The binder, a nanobody, covers a strand of its target, the flanking helices and an adjoining loop that mixes hydrophobic and acidic residues. That target is a Piscirickettsia response regulator of citrate/malate metabolism.

Target sequence: MKTIIFIESDKDDAKVFQEVFNQSKTIDCKLLIEDNAEEVFQLLSNGVIEVDLLVLDMSQRKINPHCLLKKIKDDLKEDCPYILVMGESIAELSVESAYREGADCYLIKPEITSRYQEIIYHLENYLVEKKQIPAELNLIDQHKNIA

Starting nanobody: QVQLVESGGGSVQAGGSLRLSCAASGNISDIDTVGWFRQAPGKEREGVAALRLYHGRTYYADSVKGRFTVSLDNAKNTVYLQMNSLKPEDTALYYCAALRLEPVEDYRTYHYTVYWGQGTQVTVSA

Predicted starting complex, target first:
Amino acid sequence: MKTIIFIESDKDDAKVFQEVFNQSKTIDCKLLIEDNAEEVFQLLSNGVIEVDLLVLDMSQRKINPHCLLKKIKDDLKEDCPYILVMGESIAELSVESAYREGADCYLIKPEITSRYQEIIYHLENYLVEKKQIPAELNLIDQHKNIA
Amino acid sequence: QVQLVESGGGSVQAGGSLRLSCAASGNISDIDTVGWFRQAPGKEREGVAALRLYHGRTYYADSVKGRFTVSLDNAKNTVYLQMNSLKPEDTALYYCAALRLEPVEDYRTYHYTVYWGQGTQVTVSA
């Protein structure tokens, strides 16, 4: 059983993600929905929770867990989840900052249901079928390809 | 509701041992993980050890590996932390925590609730 955690403080956006996830037919994945990034990261670092994929909405301006992402990568190593960040900005500095802090994927937070469906489809395929997230969805990959 | 009561704290000289207990009561059937945390004065709370009840897997902070052991007594609904080779830097208030997974309308979606005990003091003299 693979576990996705979605960290989202906006209850409406969390519900949309949950509803789209529940329409998926993949029984090998479960979803944890939480709203407190700092608490989740502490529990991950201390081994109290285990997840395979972490989706973090960074659109909140109050909490920026930059040091916590680095710490999780350092503490968990091979057991570290795949870390996907949803941001608001395509700016090179925002994408580069997320990558340097430990994100494996950065994408712009979806505004419509069909975009959530696409993202969740690829997340489940990554977890179950070992298929990479398409480079066209991951702004980190797009920035890496620039010489 | 889940209630957690820690016991077994006290004072000991460096190199000594203590065994902490965390007795759980209430609606405990859905507890996924029990963990031990500690907080020294002026510091943030940190995780020490955890036990996953379903698979029996254990986790230890690097600072306590090889010295501390977490275990479960199912008959008493009690989790233990055996602390050996204690050092002054192990001085802290030790908390038990229990993680309960609660379904959210669908069998595939959950959120967690963490229940905390009140803590038991451990003091290690040089």

Numbering is sequential along each chain and follows no antibody scheme. The binder's CDR3 pairs backbone to backbone with target L31 and I33, while all three CDRs and the framework surround target V48. Every structure and every gain or loss in binding is computed, not measured.

## Mutant 1: Y110S/Y112H

In CDR3, Y110 pairs with the target strand and lies against its K30, while Y112 contacts target E34, V40 and L43. Replacing both is strongly disfavored by the calculation relative to the start. No reliable binding mode emerges, perhaps because too much aromatic surface is lost.

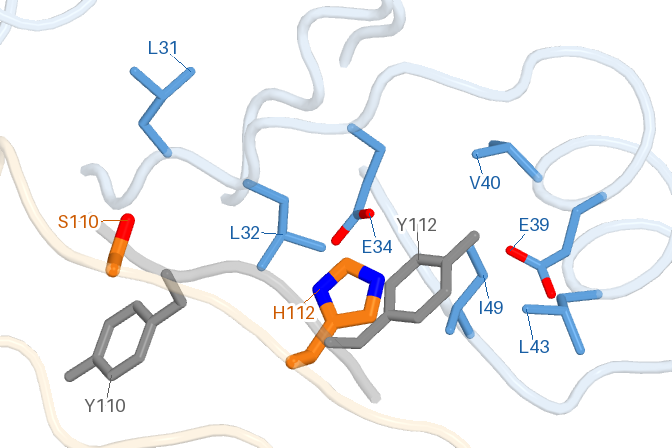
Y110S/Y112H laid onto the starting pose near target L31, E34 and L43, with old side chains gray, new ones orange and target residues blue. These views use one predicted model apiece and draw its polar contacts as dashes; a bond that most other predictions lack is treated as absent in the text.

## Mutant 2: R52H

R52 in CDR2 hydrogen-bonds to the backbone of target G47 and V48, touches I49 and forms a salt bridge with E50. The mutant is a far better predicted binder and becomes the running best. Histidine keeps the G47 bond and rests against V48 and E50. Its compact ring may fit this loop well enough to outweigh the lost salt bridge.

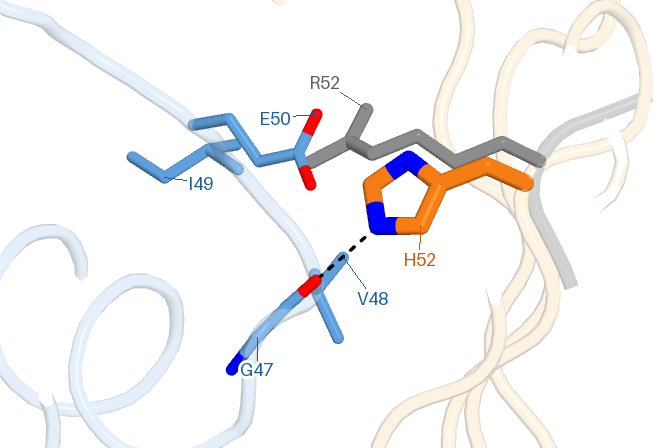
R52H beside target G47, V48, I49 and E50.

## Mutant 3: L99S

L99 in CDR3 nestles against target V48 and I49. With serine there, the design is predicted to bind far worse. S99 only grazes V48, and binder Y112 loses target V40, suggesting that a small polar residue leaves this hydrophobic patch underfilled.

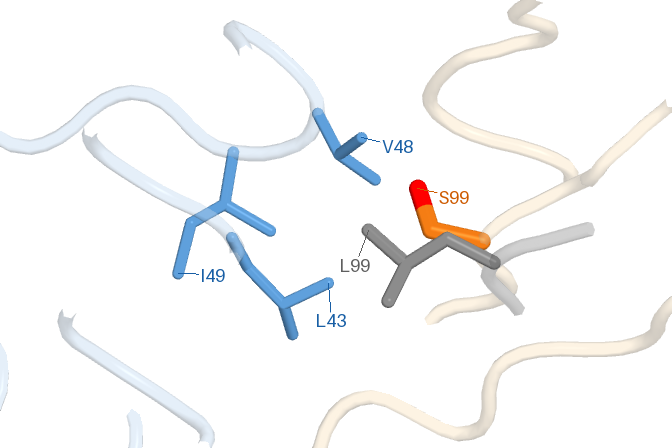
L99S with target L43, V48 and I49.

## Mutant 4: L99Y/T109P

The same leucine changes along with CDR3's T109, which touches target Q18, L31 and I33 and hydrogen-bonds to N22. The calculation strongly disfavors the pair. Y99 trades target I49 for L43, proline loses the N22 bond, and the binder shifts, shedding contacts elsewhere. Either tyrosine's bulk or proline's constrained backbone could be responsible.

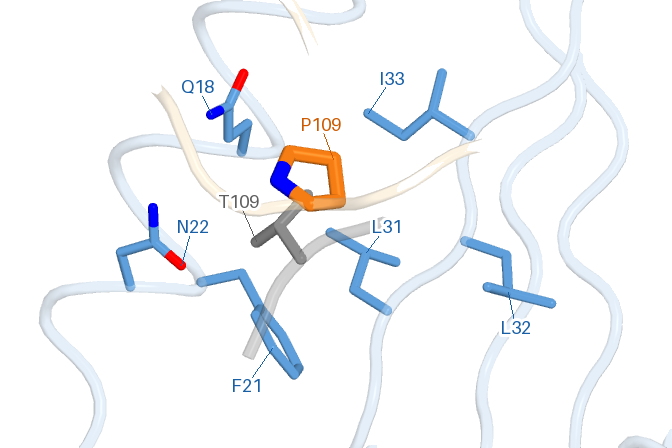
T109P among target Q18, N22, L31 and I33.

## Mutant 5: Y110D

Binder Y110, whose ring lies along target K30, becomes an acid. This is a poorer predicted binder than the running best. Aspartate retains the strand pairing and adds a salt bridge to K30, so charge pairing apparently cannot make up for the tyrosine side chain.

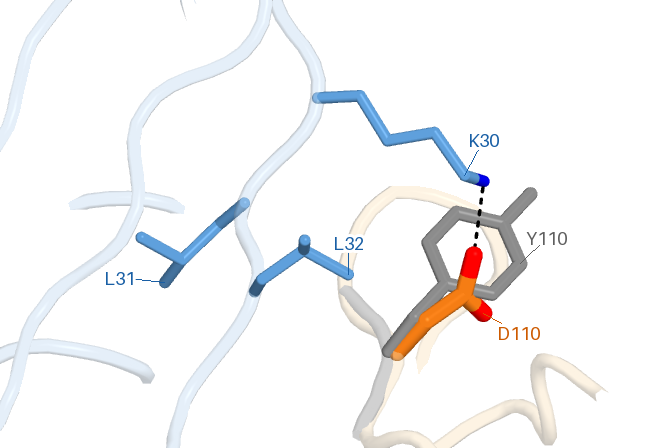
Y110D next to target K30, L31 and L32.

## Mutant 6: D32Y/E105D

D32 in CDR1 has no lasting target contact, and E105 in CDR3 forms a salt bridge with target K15. The mutant is predicted to bind better, and both replacements join R52H. Y32 merely brushes target K30 and D105 makes no persistent contact here, so the contacts leave the gain unexplained.

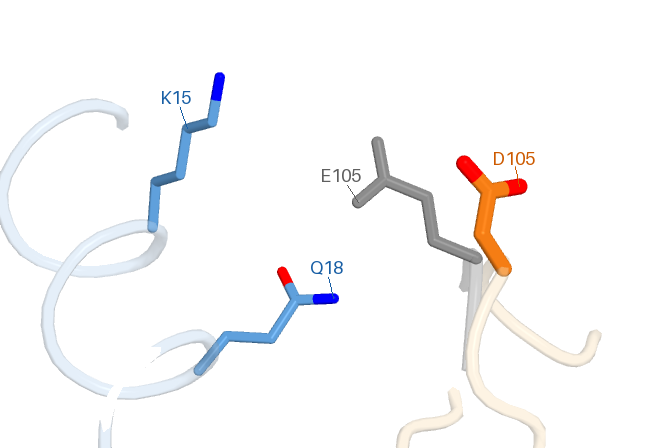
E105D with target K15 and Q18.

## Mutant 7: V104L/Y110K

In CDR3, V104 skims target Q18, and Y110 sits against target K30. Predicted binding is far worse with these replacements, and the nanobody cannot be placed reliably. Repulsion between the new lysine and K30 is plausible, though this mutant does not isolate it.

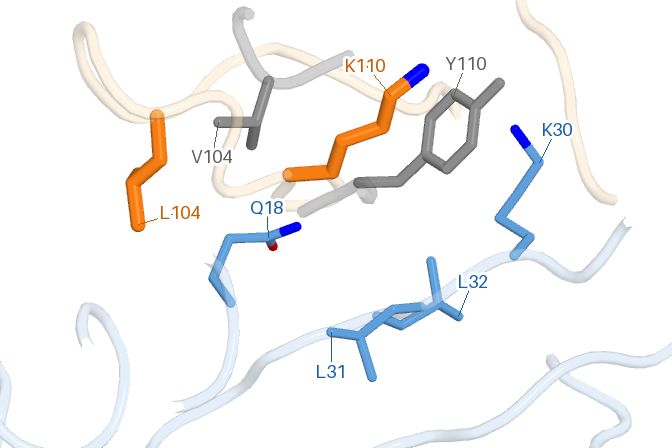
V104L/Y110K with target Q18, K30 and L31.

## Mutant 8: R57Y/Y110W

R57 in CDR2 forms a salt bridge with target E50, and it changes together with the strand-pairing Y110. The result is a much poorer predicted binder. Tryptophan preserves the contacts of Y110, whereas Y57 disengages from the target. The lost charge pair, the larger ring or both may account for the drop.

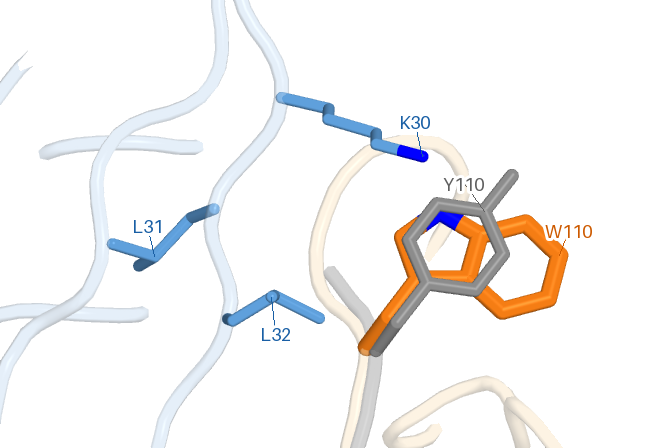
Y110W alongside target K30, L31 and L32.

## Mutant 9: Y59E/Y110F

In the running best, CDR2's Y59 touches target N46 and G47 and hydrogen-bonds to the S45 backbone, while Y110 contacts target K30. This combination is disfavored by the calculation. Phenylalanine keeps the strand contacts, but E59 lands near target E50. Repulsion between these acids is a likely cost, although the missing Y110 hydroxyl may also matter.

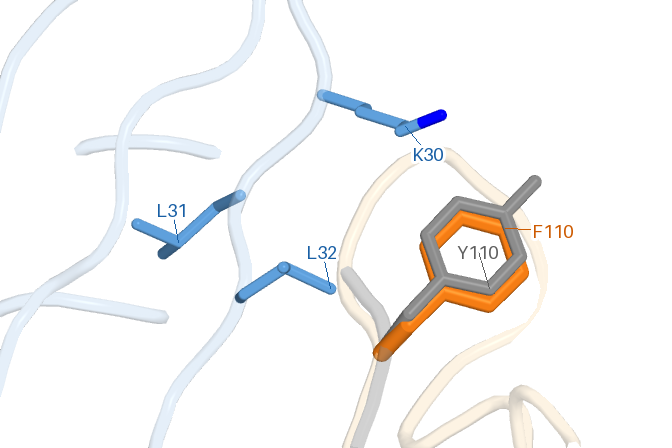
Y110F beside target K30, L31 and L32.

## Mutant 10: T109V

Binder T109 lies among target Q18, L31 and I33 and hydrogen-bonds to N22. Valine leaves predicted binding about the same, and threonine stays. The similarly shaped valine gives up the bond but reaches target F21, probably an even exchange of polar for hydrophobic contact.

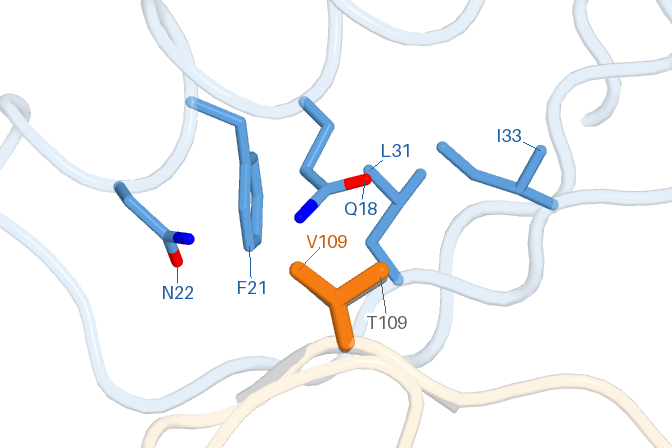
T109V amid target Q18, F21, N22, L31 and I33.

## Mutant 11: T33I/L99N

T33 in CDR1 touches target V48 and hydrogen-bonds to its backbone, while binder L99 covers V48 and I49. The calculation heavily disfavors this mutant and finds no dependable pose. Isoleucine lacks the hydroxyl and asparagine brings polarity to a hydrophobic patch, so either could unsettle the site.

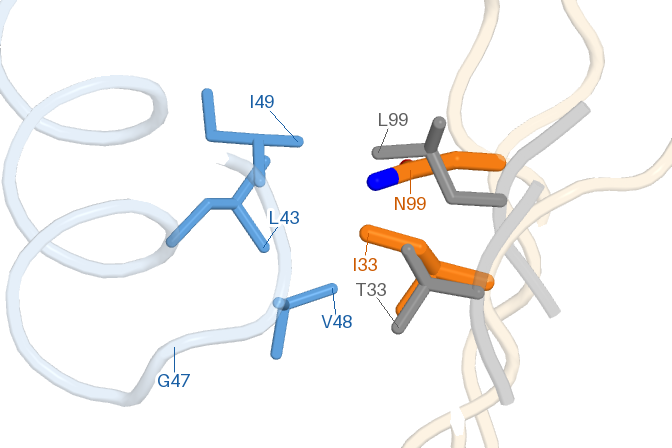
T33I/L99N with target G47, V48 and I49.

## Mutant 12: Y59F/Y112F

Binder Y59 and Y112 hydrogen-bond to the target's S45 backbone and E39, respectively. Removing both hydroxyls is roughly neutral in the calculation, and the running best stands. Those bonds and some others vanish, but the rings keep their contacts, suggesting that they matter more than the hydroxyls.

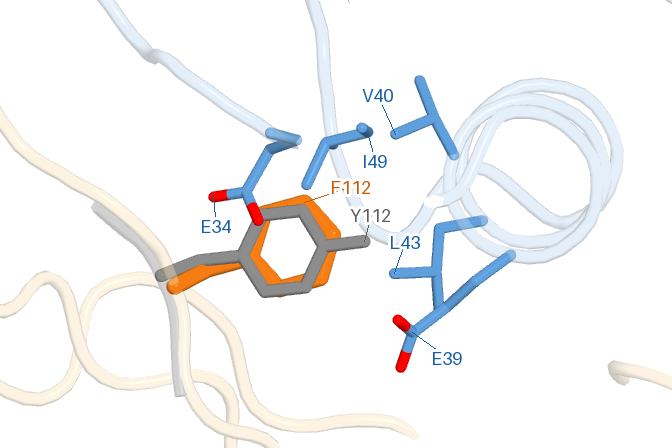
Y112F near target E34, E39, V40 and L43.

## Mutant 13: Y107G/V114L

In CDR3, Y107 has no consistent target contact and V114 only just reaches target L43. The pair is favored by the calculation and carried forward. The longer leucine settles against L43, while G107 lightly brushes target N22. Fuller hydrophobic contact or a freer loop backbone could explain the gain.

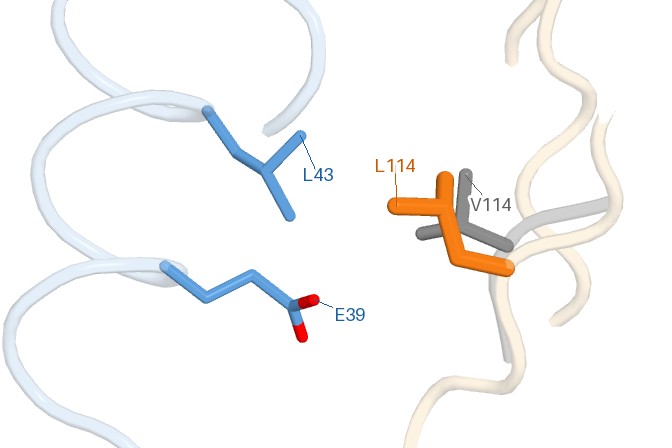
V114L with target E39 and L43.

## Mutant 14: A50D/Y112S

A50 in CDR2 touches target V48, and binder Y112 spans target E34, E39, V40 and L43. This mutant is predicted to bind far worse. D50 hydrogen-bonds to the V48 backbone and S112 to E34, but the ring's contacts disappear and binder L114 loses L43. The new bonds seem a poor substitute for nonpolar contact.

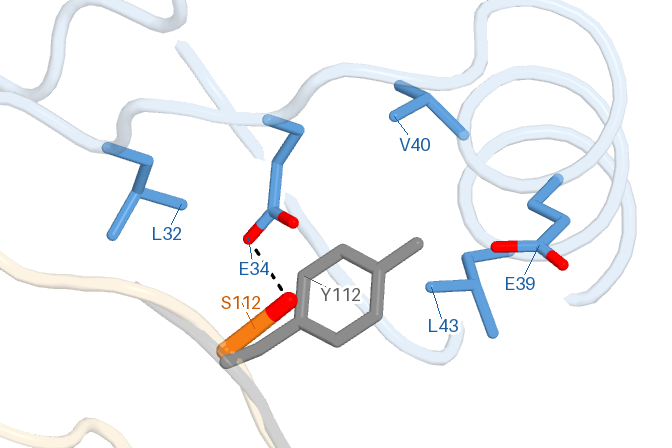
Y112S near target E34, E39, V40 and L43.

## Mutant 15: V104L/T109V

Binder V104 grazes target Q18, and T109 hydrogen-bonds to target N22. Predicted binding is essentially unchanged, so neither replacement is kept. L104 skims target Q18 and I33, and V109 again exchanges N22 for F21. Leucine's tolerance here points to Y110K as the likelier problem in mutant 7.

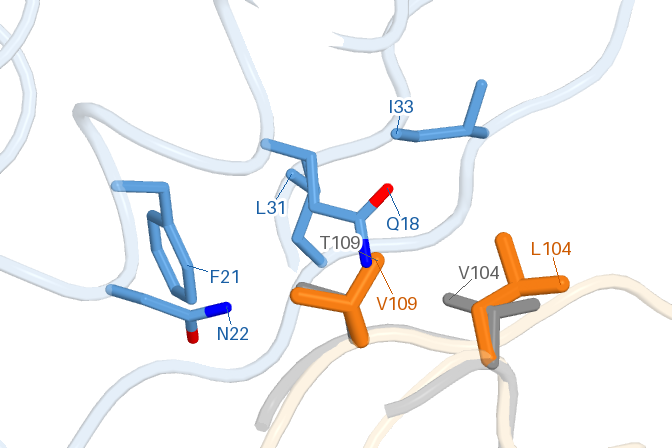
V104L/T109V among target Q18, F21, N22 and I33.

## What the predictions favor

The overall best design, R52H/D32Y/E105D/Y107G/V114L, is a far better predicted binder than the start, with a confidently modelled interface. In it, D105 hydrogen-bonds to target Q18 and N22.

Final sequence: QVQLVESGGGSVQAGGSLRLSCAASGNISDIYTVGWFRQAPGKEREGVAALHLYHGRTYYADSVKGRFTVSLDNAKNTVYLQMNSLKPEDTALYYCAALRLEPVDDGRTYHYTLYWGQGTQVTVSA

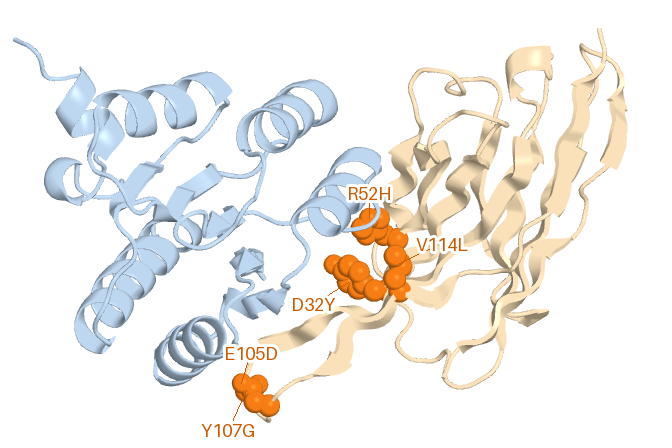
The final complex, with the target pale blue, the binder pale orange and side chains that differ from the start as orange spheres.

Around the target's V48 loop, the predictions favor a binder with histidine at 52 and leucine at 99, supported by T33, a small A50 and an R57 that pairs with target E50. Along the strand, they favor backbone pairing through binder R108 and Y110, with tyrosine retained at 110 and threonine or valine at 109. Aromatic rings suit binder positions 59 and 112, where the hydroxyls appear optional. D32Y/E105D and Y107G/V114L are favored as pairs, the latter bringing leucine against target L43.

The predictions argue against serine at binder position 99 and aspartate at 110. Less certainly, because the evidence comes from paired replacements, they also disfavor other departures from L99 or Y110, smaller polar residues at 112, and acids at 50 or 59.